Target, an SRPBCC family protein: MRKYIILAVMTLSCLTNSFAQSQQETLRLFLPSEYNWKLGSDQESGKNRMMELIPKNETLNNWSIIVTTVSMKGVKNMKLDPIMNAIFEKTKSRTPQSKLRIIERKDSGTNPWIIFKIEPGLNVKNPESQLYYIFQGNQNLYNNFVAVKKDMLGPLLVEKWTKAFKASKLVYK

Starting antibody Fv: VH: QVQLVQSGAEVKKPGASVKVSCKAFGYTSFFDEIHWVRQAPGQGLEWVGWILYFWGIWRYAQKFQGRVTMTRDTSISTAYMELSRLRSDDTAVYYCARAGRRGSRYFDSWGQGTMVTVSS VL: DIQMTQSPSSVSASVGDRVTIACQASQYIGNNLNWYQQRPGKAPQLLIYAGSKLHSGVPSRFSGSGSGTDFTLTINSLQPEDFATYYCQQYYSNPFTFGGGTKLEIK

Folding the sequences together gives this model.
């Protein structure tokens, strides 16, 4: 059985007497534990926050795998395909041979999401392959992805990380 | 390969504002940081702040908090630094510099610099 | 803020000499230290990153060493184009501060 490390985004939910006020929403990710994650960076300004997680023995200058989380406060009711397409077009502007493939999606309900991968193609210097999980919360939009320095994601990695991303939960505090 | 081209020299009076542009030629990653660094005449390099180009997340040096604003317009591949309430000691060359967040952490491309002169 | 102290502030040397420039951080920064060269009237250019790694296209006469708080830039067999100002910079935490610079002048 694979073990997962819960991303330590300060997600302790506390039910309060403030029923008339909205609680602050976060997305709790369950990351595969074999990497022994550490927080590499945490950047927040305005309504956006980005966190980067890397294996404890690595650095932001030299990593084998990295998780990036971006939360966009107050962004709700978004169509996900335009966001996916914007990410892909930006990737192609740097790496024209890049390919996009949707792995799985849920378009129904109040919390739609999409999982897709982007791979750079063969013979790219310093290749990076990415698996994205874009999730529409009730208050915020979440763009999460894992990246490896390879020209493709292996099918076992895709399966493992797809399961991990789908296990994420909204948390209110 | 990214090339950064900045707007031209500016002469301003104390109390005014200046907005310097930095246009990227080539491609930019959504992980690219655009940093702003200034250099007063005869002086060393001073970090002003950065903006994460695609996501619009920024950080400023404490010295400039409240006076500097960093923005970008991704549709024209341009980053901006605006410095308000100018003083004579803000006279400097202002550089933009690119750092990739994926890979090594250094400024691998620099703009040519924009001289901002603040005089009465 | 992490203070970066460079020494010497200036050095005179001849073509062919070996020069070393020191940089000290006020706290531990691991190998998050870069070296830049700035020629008069030009923007800075990267020489060394991650304390010791040579940037693409930089001549092998440049080398960097050190980790933690103490770092050295070494230039072997100086060439005429090496007379410039050199800056260290930490990239460990905001604000990403620079050393005061070392001006290398022809003797």
């Amino acid at each position: 059985m694979r073990k997962y490390i819960i991303l330590a985004v300060m997600t302790l939910s506390c039910l309060t007497n403030s029923f008339a006020q909205s609680q602050q929403e976060t997305l709790r990710l369950f990351l595969p534990s074999e990497y022994n994650w550490k927080l590499g960076s945490d950047q927040e300004s305005g309504k956006n926050r980005m966190m980067e997680l890397i294996p404890k023995n690595e650095t932001l200058n030299n990593w084998s795998i990295i998780v990036t989380t971006v939360s966009m406060k107050g962004v709700k009711n978004m169509k996900l395909d335009p966001i996916m397409n914007a990410i892909f077009e930006k990737t192609k502007s740097r790496t024209p041979q890049s390919k996009l493939r949707i792995i799985e999606r849920k378009d129904s309900g109040t919390n739609p999401w999409i999982i897709f991968k982007i791979e750079p193609g063969l013979n790219v210097k310093n290749p990076e392959s990415q698996l994205y999980y874009i999730f529409q919360g009730n208050q915020n939009l979440y763009n999460n992805f894992v990246a490896v320095k390879k020209d493709m994601l292996g099918p076992l990695l895709v399966e493992k990380w797809t399961k991990a991303f789908k296990a994420s939960k909204l948390v209110y505090k | 390969q990214v090339q950064l081209v900045q707007s031209g020299a500016e002469v301003k009076k104390p109390g005014a504002s200046v907005k310097v542009s930095c246009k990227a030629f080539g491609y930019t990653s959504f992980f690219d940081e655009i940093h702003w660094v200034r250099q007063a005449p005869g002086q060393g390099l001073e970090w002003v702040g950065w903006i994460l180009y695609f996501w619009g997340i920024w950080r400023y040096a404490q010295k400039f908090q409240g006076r500097v604003t960093m923005t970008r317009d991704t549709s024209i591949s341009t980053a901006y630094m605006e410095l308000s309430r100018l003083r004579s000691d803000d006279t400097a060359v202002y550089y933009c510099a690119r750092a990739g967040r994926r890979g090594s952490r250094y400024f691998d491309s620099w703009g040519q610099g924009t001289m901002v002169t603040v005089s009465s | 803020d992490i203070q970066m102290t460079q020494s010497p502030s200036s050095v005179s040397a001849s073509v062919g000499d070996r020069v070393t420039i020191a940089c000290q951080a006020s706290q531990y920064i691991g190998n998050n230290l870069n070296w830049y060269q700035q020629r008069p009237g030009k923007a800075p250019q990267l020489l060394i990153y991650a304390g010791s790694k040579l940037h693409s296209g930089v001549p092998s006469r440049f080398s960097g060493s050190g980790s933690g708080t103490d770092f050295t830039l070494t230039i072997n067999s100086l060439q005429p184009e090496d007379f410039a100002t050199y800056y260290c910079q930490q990239y460990y935490s905001n604000p990403f501060t620079f050393g005061g610079g070392t001006k290398l002048e022809i003797k």

The site spanned a strand surface (target Met50, Glu52, Val70, Met72, Phe145), a helix (target Ile87, Lys90, Arg94) and a loop around target Asn61. The heavy-chain CDRs made nearly all the starting contacts. Numbering is sequential along each chain. All structures and effects on binding here are computed estimates, not measurements.

## Round 1: heavy-chain Arg101His

Heavy-chain Arg101His ranked higher than the start and became the incumbent. In CDR-H3, the arginine had hydrogen-bonded to target Ser41, lain against target Met50 and formed a salt bridge with target Glu52. Histidine made no lasting contact, and heavy-chain Phe30 lost target Tyr132, so the contacts did not explain the gain.

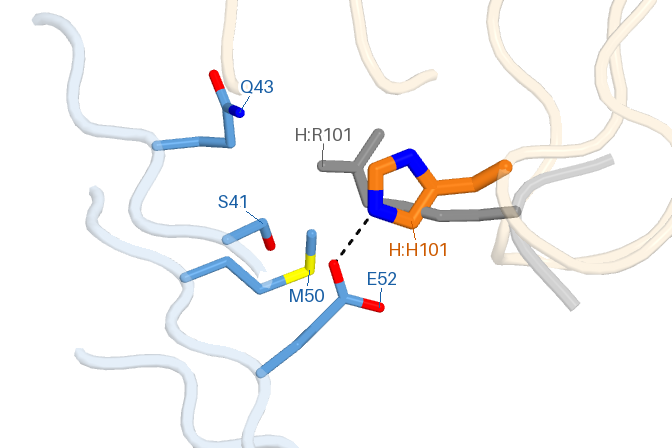
Heavy-chain Arg101His, old side chain gray and new orange, with target Ser41, Gln43, Met50 and Glu52 in blue. These views use one predicted model apiece and draw its polar contacts as dashes; a bond that most other predictions lack is treated as absent in the text.

## Round 2: heavy-chain Ser29Ala + Arg59Leu

Predicted affinity decreased sharply with heavy-chain Ser29Ala + Arg59Leu, and the pair was dropped. Ser29 in CDR-H1 had only grazed target Lys90 and Arg94, and Arg59 in CDR-H2 target Asp42, Gln43 and Glu44. The variant could not be placed reliably. Losing a positive charge beside acidic residues may have mattered, but neither mutation was tested alone.

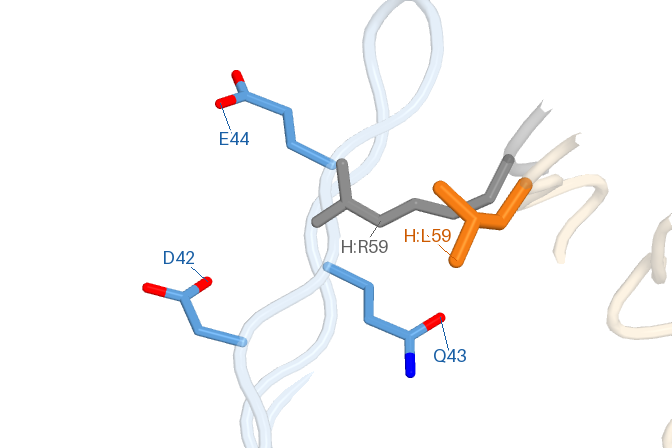
Heavy-chain Arg59Leu beside target Asp42, Gln43 and Glu44.

## Round 3: heavy-chain Trp55Arg + Gly56Ala

Heavy-chain Trp55Arg + Gly56Ala ranked far lower, and the incumbent stood. In CDR-H2, Trp55 had rested against target Val70, Met72 and Asn143, with a backbone hydrogen bond to target Asn48, while Gly56 had brushed target Ser45 and Asn48. No dependable binding mode emerged. Arginine probably suited this largely nonpolar patch poorly, though the alanine may have contributed.

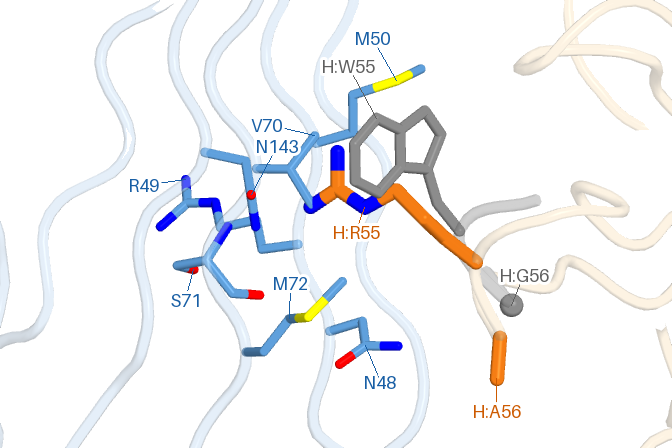
Heavy-chain Trp55Arg + Gly56Ala laid onto the earlier pose, near target Asn48, Val70, Met72 and Asn143.

## Round 4: heavy-chain Tyr53Glu

Heavy-chain Tyr53Glu was predicted to be neutral and was not kept. This CDR-H2 position went from glancing contact with target Lys90 to a salt bridge. Heavy-chain Phe54 gained target Ala86, while heavy-chain Ile57 lost target Glu44. The new charge pair may have only repaid the cost of shedding water.

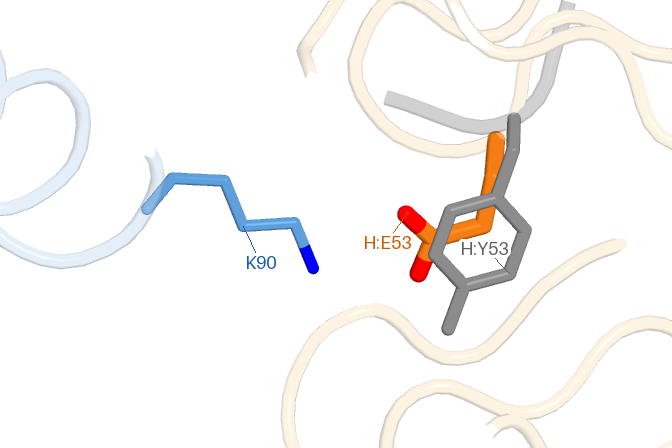
Heavy-chain Tyr53Glu with target Lys90.

## Round 5: heavy-chain Trp58Thr

With heavy-chain Trp58Thr, predicted affinity was much lower, so tryptophan stayed. This CDR-H2 residue had leaned on target Ser45 and made a backbone hydrogen bond to it. The variant's placement was uncertain. A small, branched threonine presumably could not replace the ring's packing or its support for the loop.

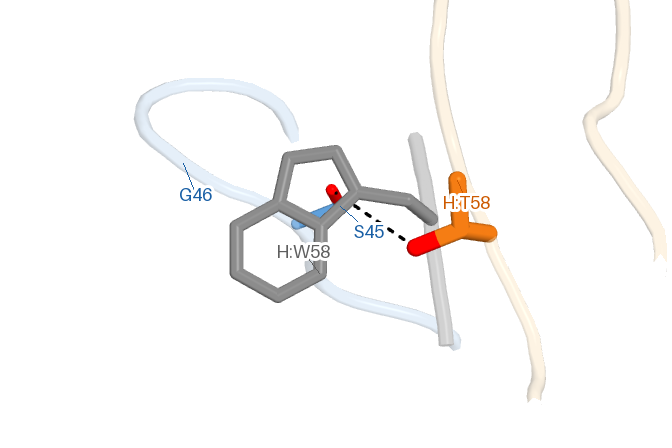
Heavy-chain Trp58Thr next to target Ser45 and Gly46.

## Round 6: heavy-chain Arg102Ser

Heavy-chain Arg102Ser was predicted to be strongly deleterious and was discarded. From CDR-H3, the arginine had formed a salt bridge with target Glu52, hydrogen-bonded to target Thr68 and lain along target Trp63 and Ile66. Serine lacks both the reach and the charge, which may explain why no convincing complex was obtained.

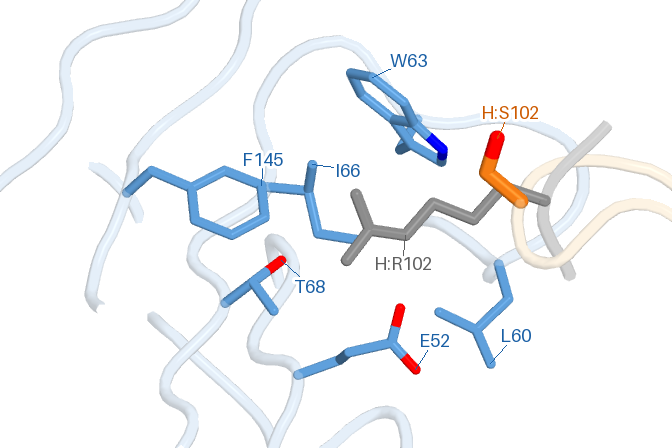
Heavy-chain Arg102Ser laid onto the earlier pose, among target Glu52, Trp63, Ile66 and Thr68.

## Round 7: heavy-chain Gly56Asp + Ser104His

Heavy-chain Gly56Asp + Ser104His increased predicted affinity, and both were carried forward. Asp56, like glycine, only skimmed target Ser45 and Asn48, and position 104 in CDR-H3 held no stable contact before or after. Heavy-chain Phe54 and Trp55 lost target Ile87 and Asn143, respectively. Nothing in these contacts accounted for the improvement.

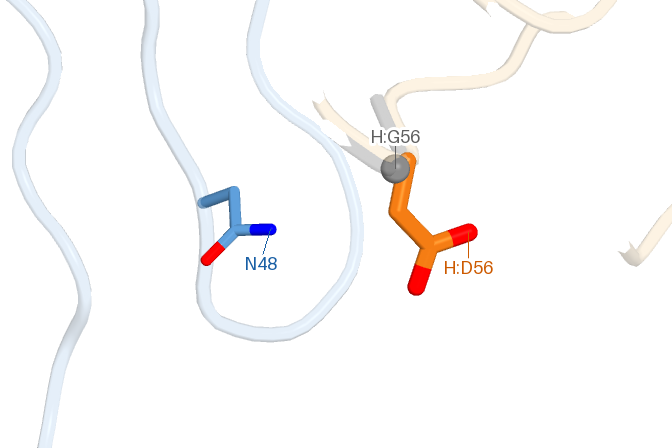
Heavy-chain Gly56Asp near target Asn48.

## Round 8: heavy-chain Phe30Leu

Heavy-chain Phe30Leu ranked higher and joined the incumbent. Leucine kept this CDR-H1 position against target Ile87 and Lys90. Heavy-chain Phe54 picked up target Ala86 and Ile87, and heavy-chain Trp55 regained target Asn143, although heavy-chain Ile57 lost target Glu44. The smaller hydrophobic side chain may have let the neighbouring rings settle closer.

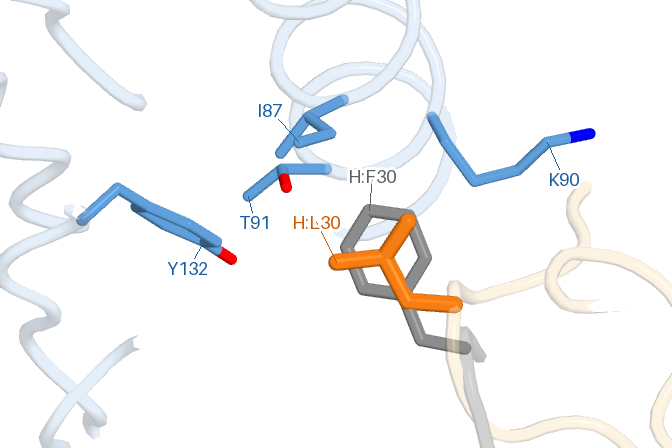
Heavy-chain Phe30Leu with target Ile87, Lys90, Thr91 and Tyr132.

## Round 9: light-chain Asn94Ser

Light-chain Asn94Ser left predicted affinity essentially unchanged and was not adopted. Neither side chain at this CDR-L3 position engaged the target consistently, in keeping with the result.

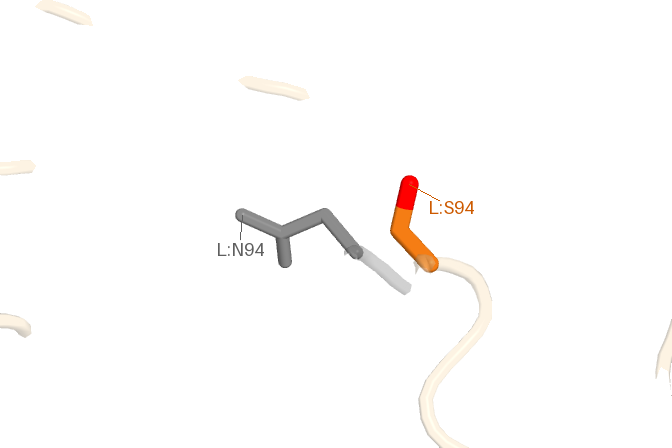
Light-chain Asn94Ser, with no target residue close enough to draw.

## Round 10: heavy-chain Asp56Gly + light-chain Asn31Asp

Heavy-chain Asp56Gly + light-chain Asn31Asp ranked about level with the incumbent, which stayed. Heavy-chain position 56 remained at the fringe of target Ser45 and Asn48, and the CDR-L1 position had no persistent contact either way. This hinted that heavy-chain His104 mattered more than Asp56 in round 7, though the light-chain mutation clouded the comparison.

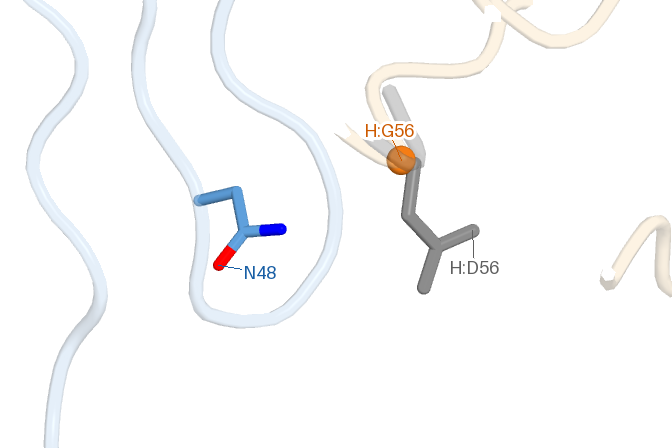
Heavy-chain Asp56Gly near target Asn48.

## Round 11: heavy-chain His101Arg

Heavy-chain His101Arg was predicted to be beneficial and was retained. Histidine by now hydrogen-bonded to target Glu52. Arginine restored the salt bridge there, the hydrogen bond to target Ser41 and the packing against target Met50. Since the opposite mutation had ranked higher in round 1, the preference may have depended on the intervening changes at heavy-chain positions 30, 56 and 104.

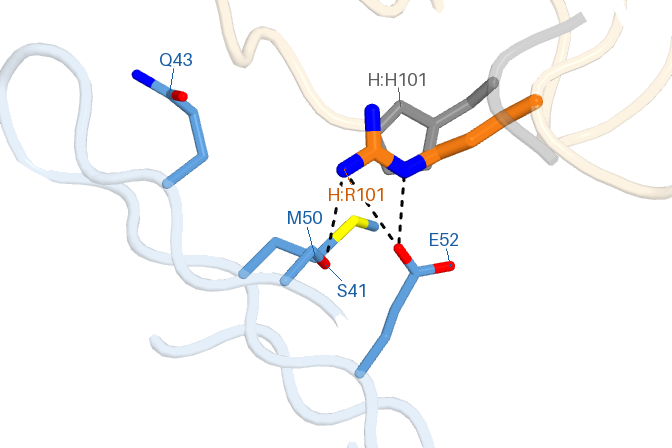
Heavy-chain His101Arg with target Ser41, Gln43, Met50 and Glu52.

## Round 12: heavy-chain Gly100Glu + Gly103Phe

With heavy-chain Gly100Glu + Gly103Phe, predicted affinity was higher, giving a new incumbent. In CDR-H3, Glu100 formed a salt bridge with target Arg94 where glycine had no regular partner. Phe103 only brushed target Asn61, much as glycine had.

Target Arg94 also paired with heavy-chain Asp32 but came near the like-charged heavy-chain Arg98. Heavy-chain Phe31 gained target Thr68, while heavy-chain Arg102 lost target Trp63 and a salt bridge to target Glu128. The new charge pairs plausibly helped, but neither mutation was isolated.

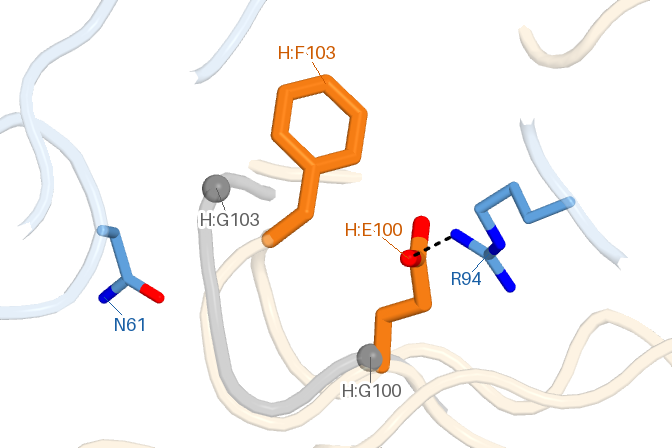
Heavy-chain Gly100Glu + Gly103Phe with target Asn61 and Arg94.

## Round 13: heavy-chain Trp55Tyr

Heavy-chain Trp55Tyr decreased predicted affinity and was set aside. Tyrosine kept the backbone hydrogen bond to target Asn48 and contact with target Val70 and Met72, but lost target Ile87, Asn143 and Phe145. Among other shifts, heavy-chain Asp32 lost its salt bridge and heavy-chain Arg102 regained target Trp63 and Glu128. The smaller ring apparently covered too little of the patch.

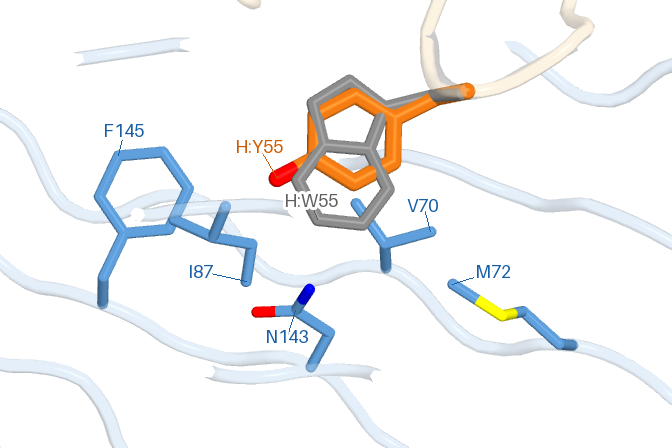
Heavy-chain Trp55Tyr among target Val70, Met72, Ile87, Asn143 and Phe145.

## Round 14: heavy-chain Thr28Asp + His104Gly

Heavy-chain Thr28Asp + His104Gly ranked lower, leaving the incumbent in place. In CDR-H1, Asp28 replaced a hydrogen bond to target Lys90 with a salt bridge. Gly104 gave up the packing and backbone hydrogen bond that histidine had by then established with target Asn61. Several contacts shifted elsewhere, including loss of the salt bridge between heavy-chain Asp32 and target Arg94. The losses may have outweighed the gains, but either mutation could have been responsible.

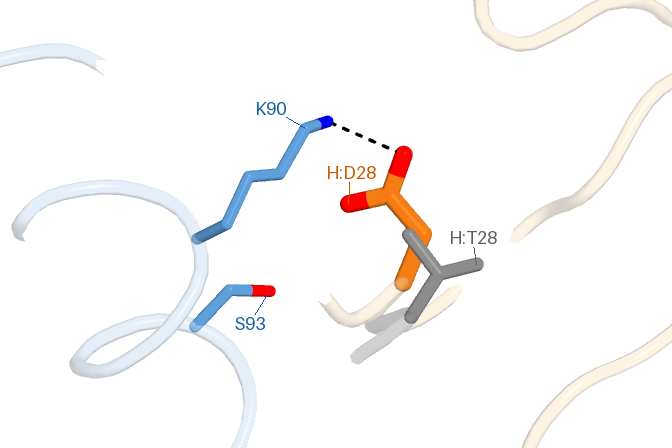
Heavy-chain Thr28Asp beside target Lys90 and Ser93.

## The best design and what the predictions favored

The round 12 design was best overall and ranked far higher than the start. It carried heavy-chain Phe30Leu + Gly56Asp + Gly100Glu + Gly103Phe + Ser104His, and its interface was modelled with confidence.

Final sequence: VH: QVQLVQSGAEVKKPGASVKVSCKAFGYTSLFDEIHWVRQAPGQGLEWVGWILYFWDIWRYAQKFQGRVTMTRDTSISTAYMELSRLRSDDTAVYYCARAERRFHRYFDSWGQGTMVTVSS VL: DIQMTQSPSSVSASVGDRVTIACQASQYIGNNLNWYQQRPGKAPQLLIYAGSKLHSGVPSRFSGSGSGTDFTLTINSLQPEDFATYYCQQYYSNPFTFGGGTKLEIK

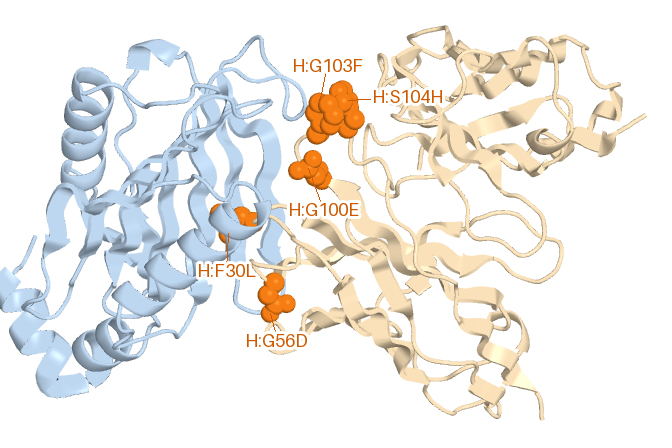
The final complex, target pale blue and antibody pale orange, with side chains that differ from the start as orange spheres.

The predictions favored an interface carried by the heavy chain. Single mutations supported heavy-chain Trp55 as a broad ring over target Val70, Met72 and Phe145, heavy-chain Trp58 against target Ser45, and heavy-chain Arg102 as a long cation reaching target Glu52. Leucine was preferred to phenylalanine at heavy-chain position 30, against the helix, and arginine to histidine at heavy-chain position 101 only in the later background. An acid at heavy-chain position 100 facing target Arg94 and histidine at heavy-chain position 104 beside target Asn61 had support only from paired mutations.

The predictions argued against shrinking heavy-chain Trp55, Trp58 or Arg102, and for caution at heavy-chain Ser29 and Arg59 despite their light contacts. Neither variant that added a salt bridge to target Lys90 ranked higher.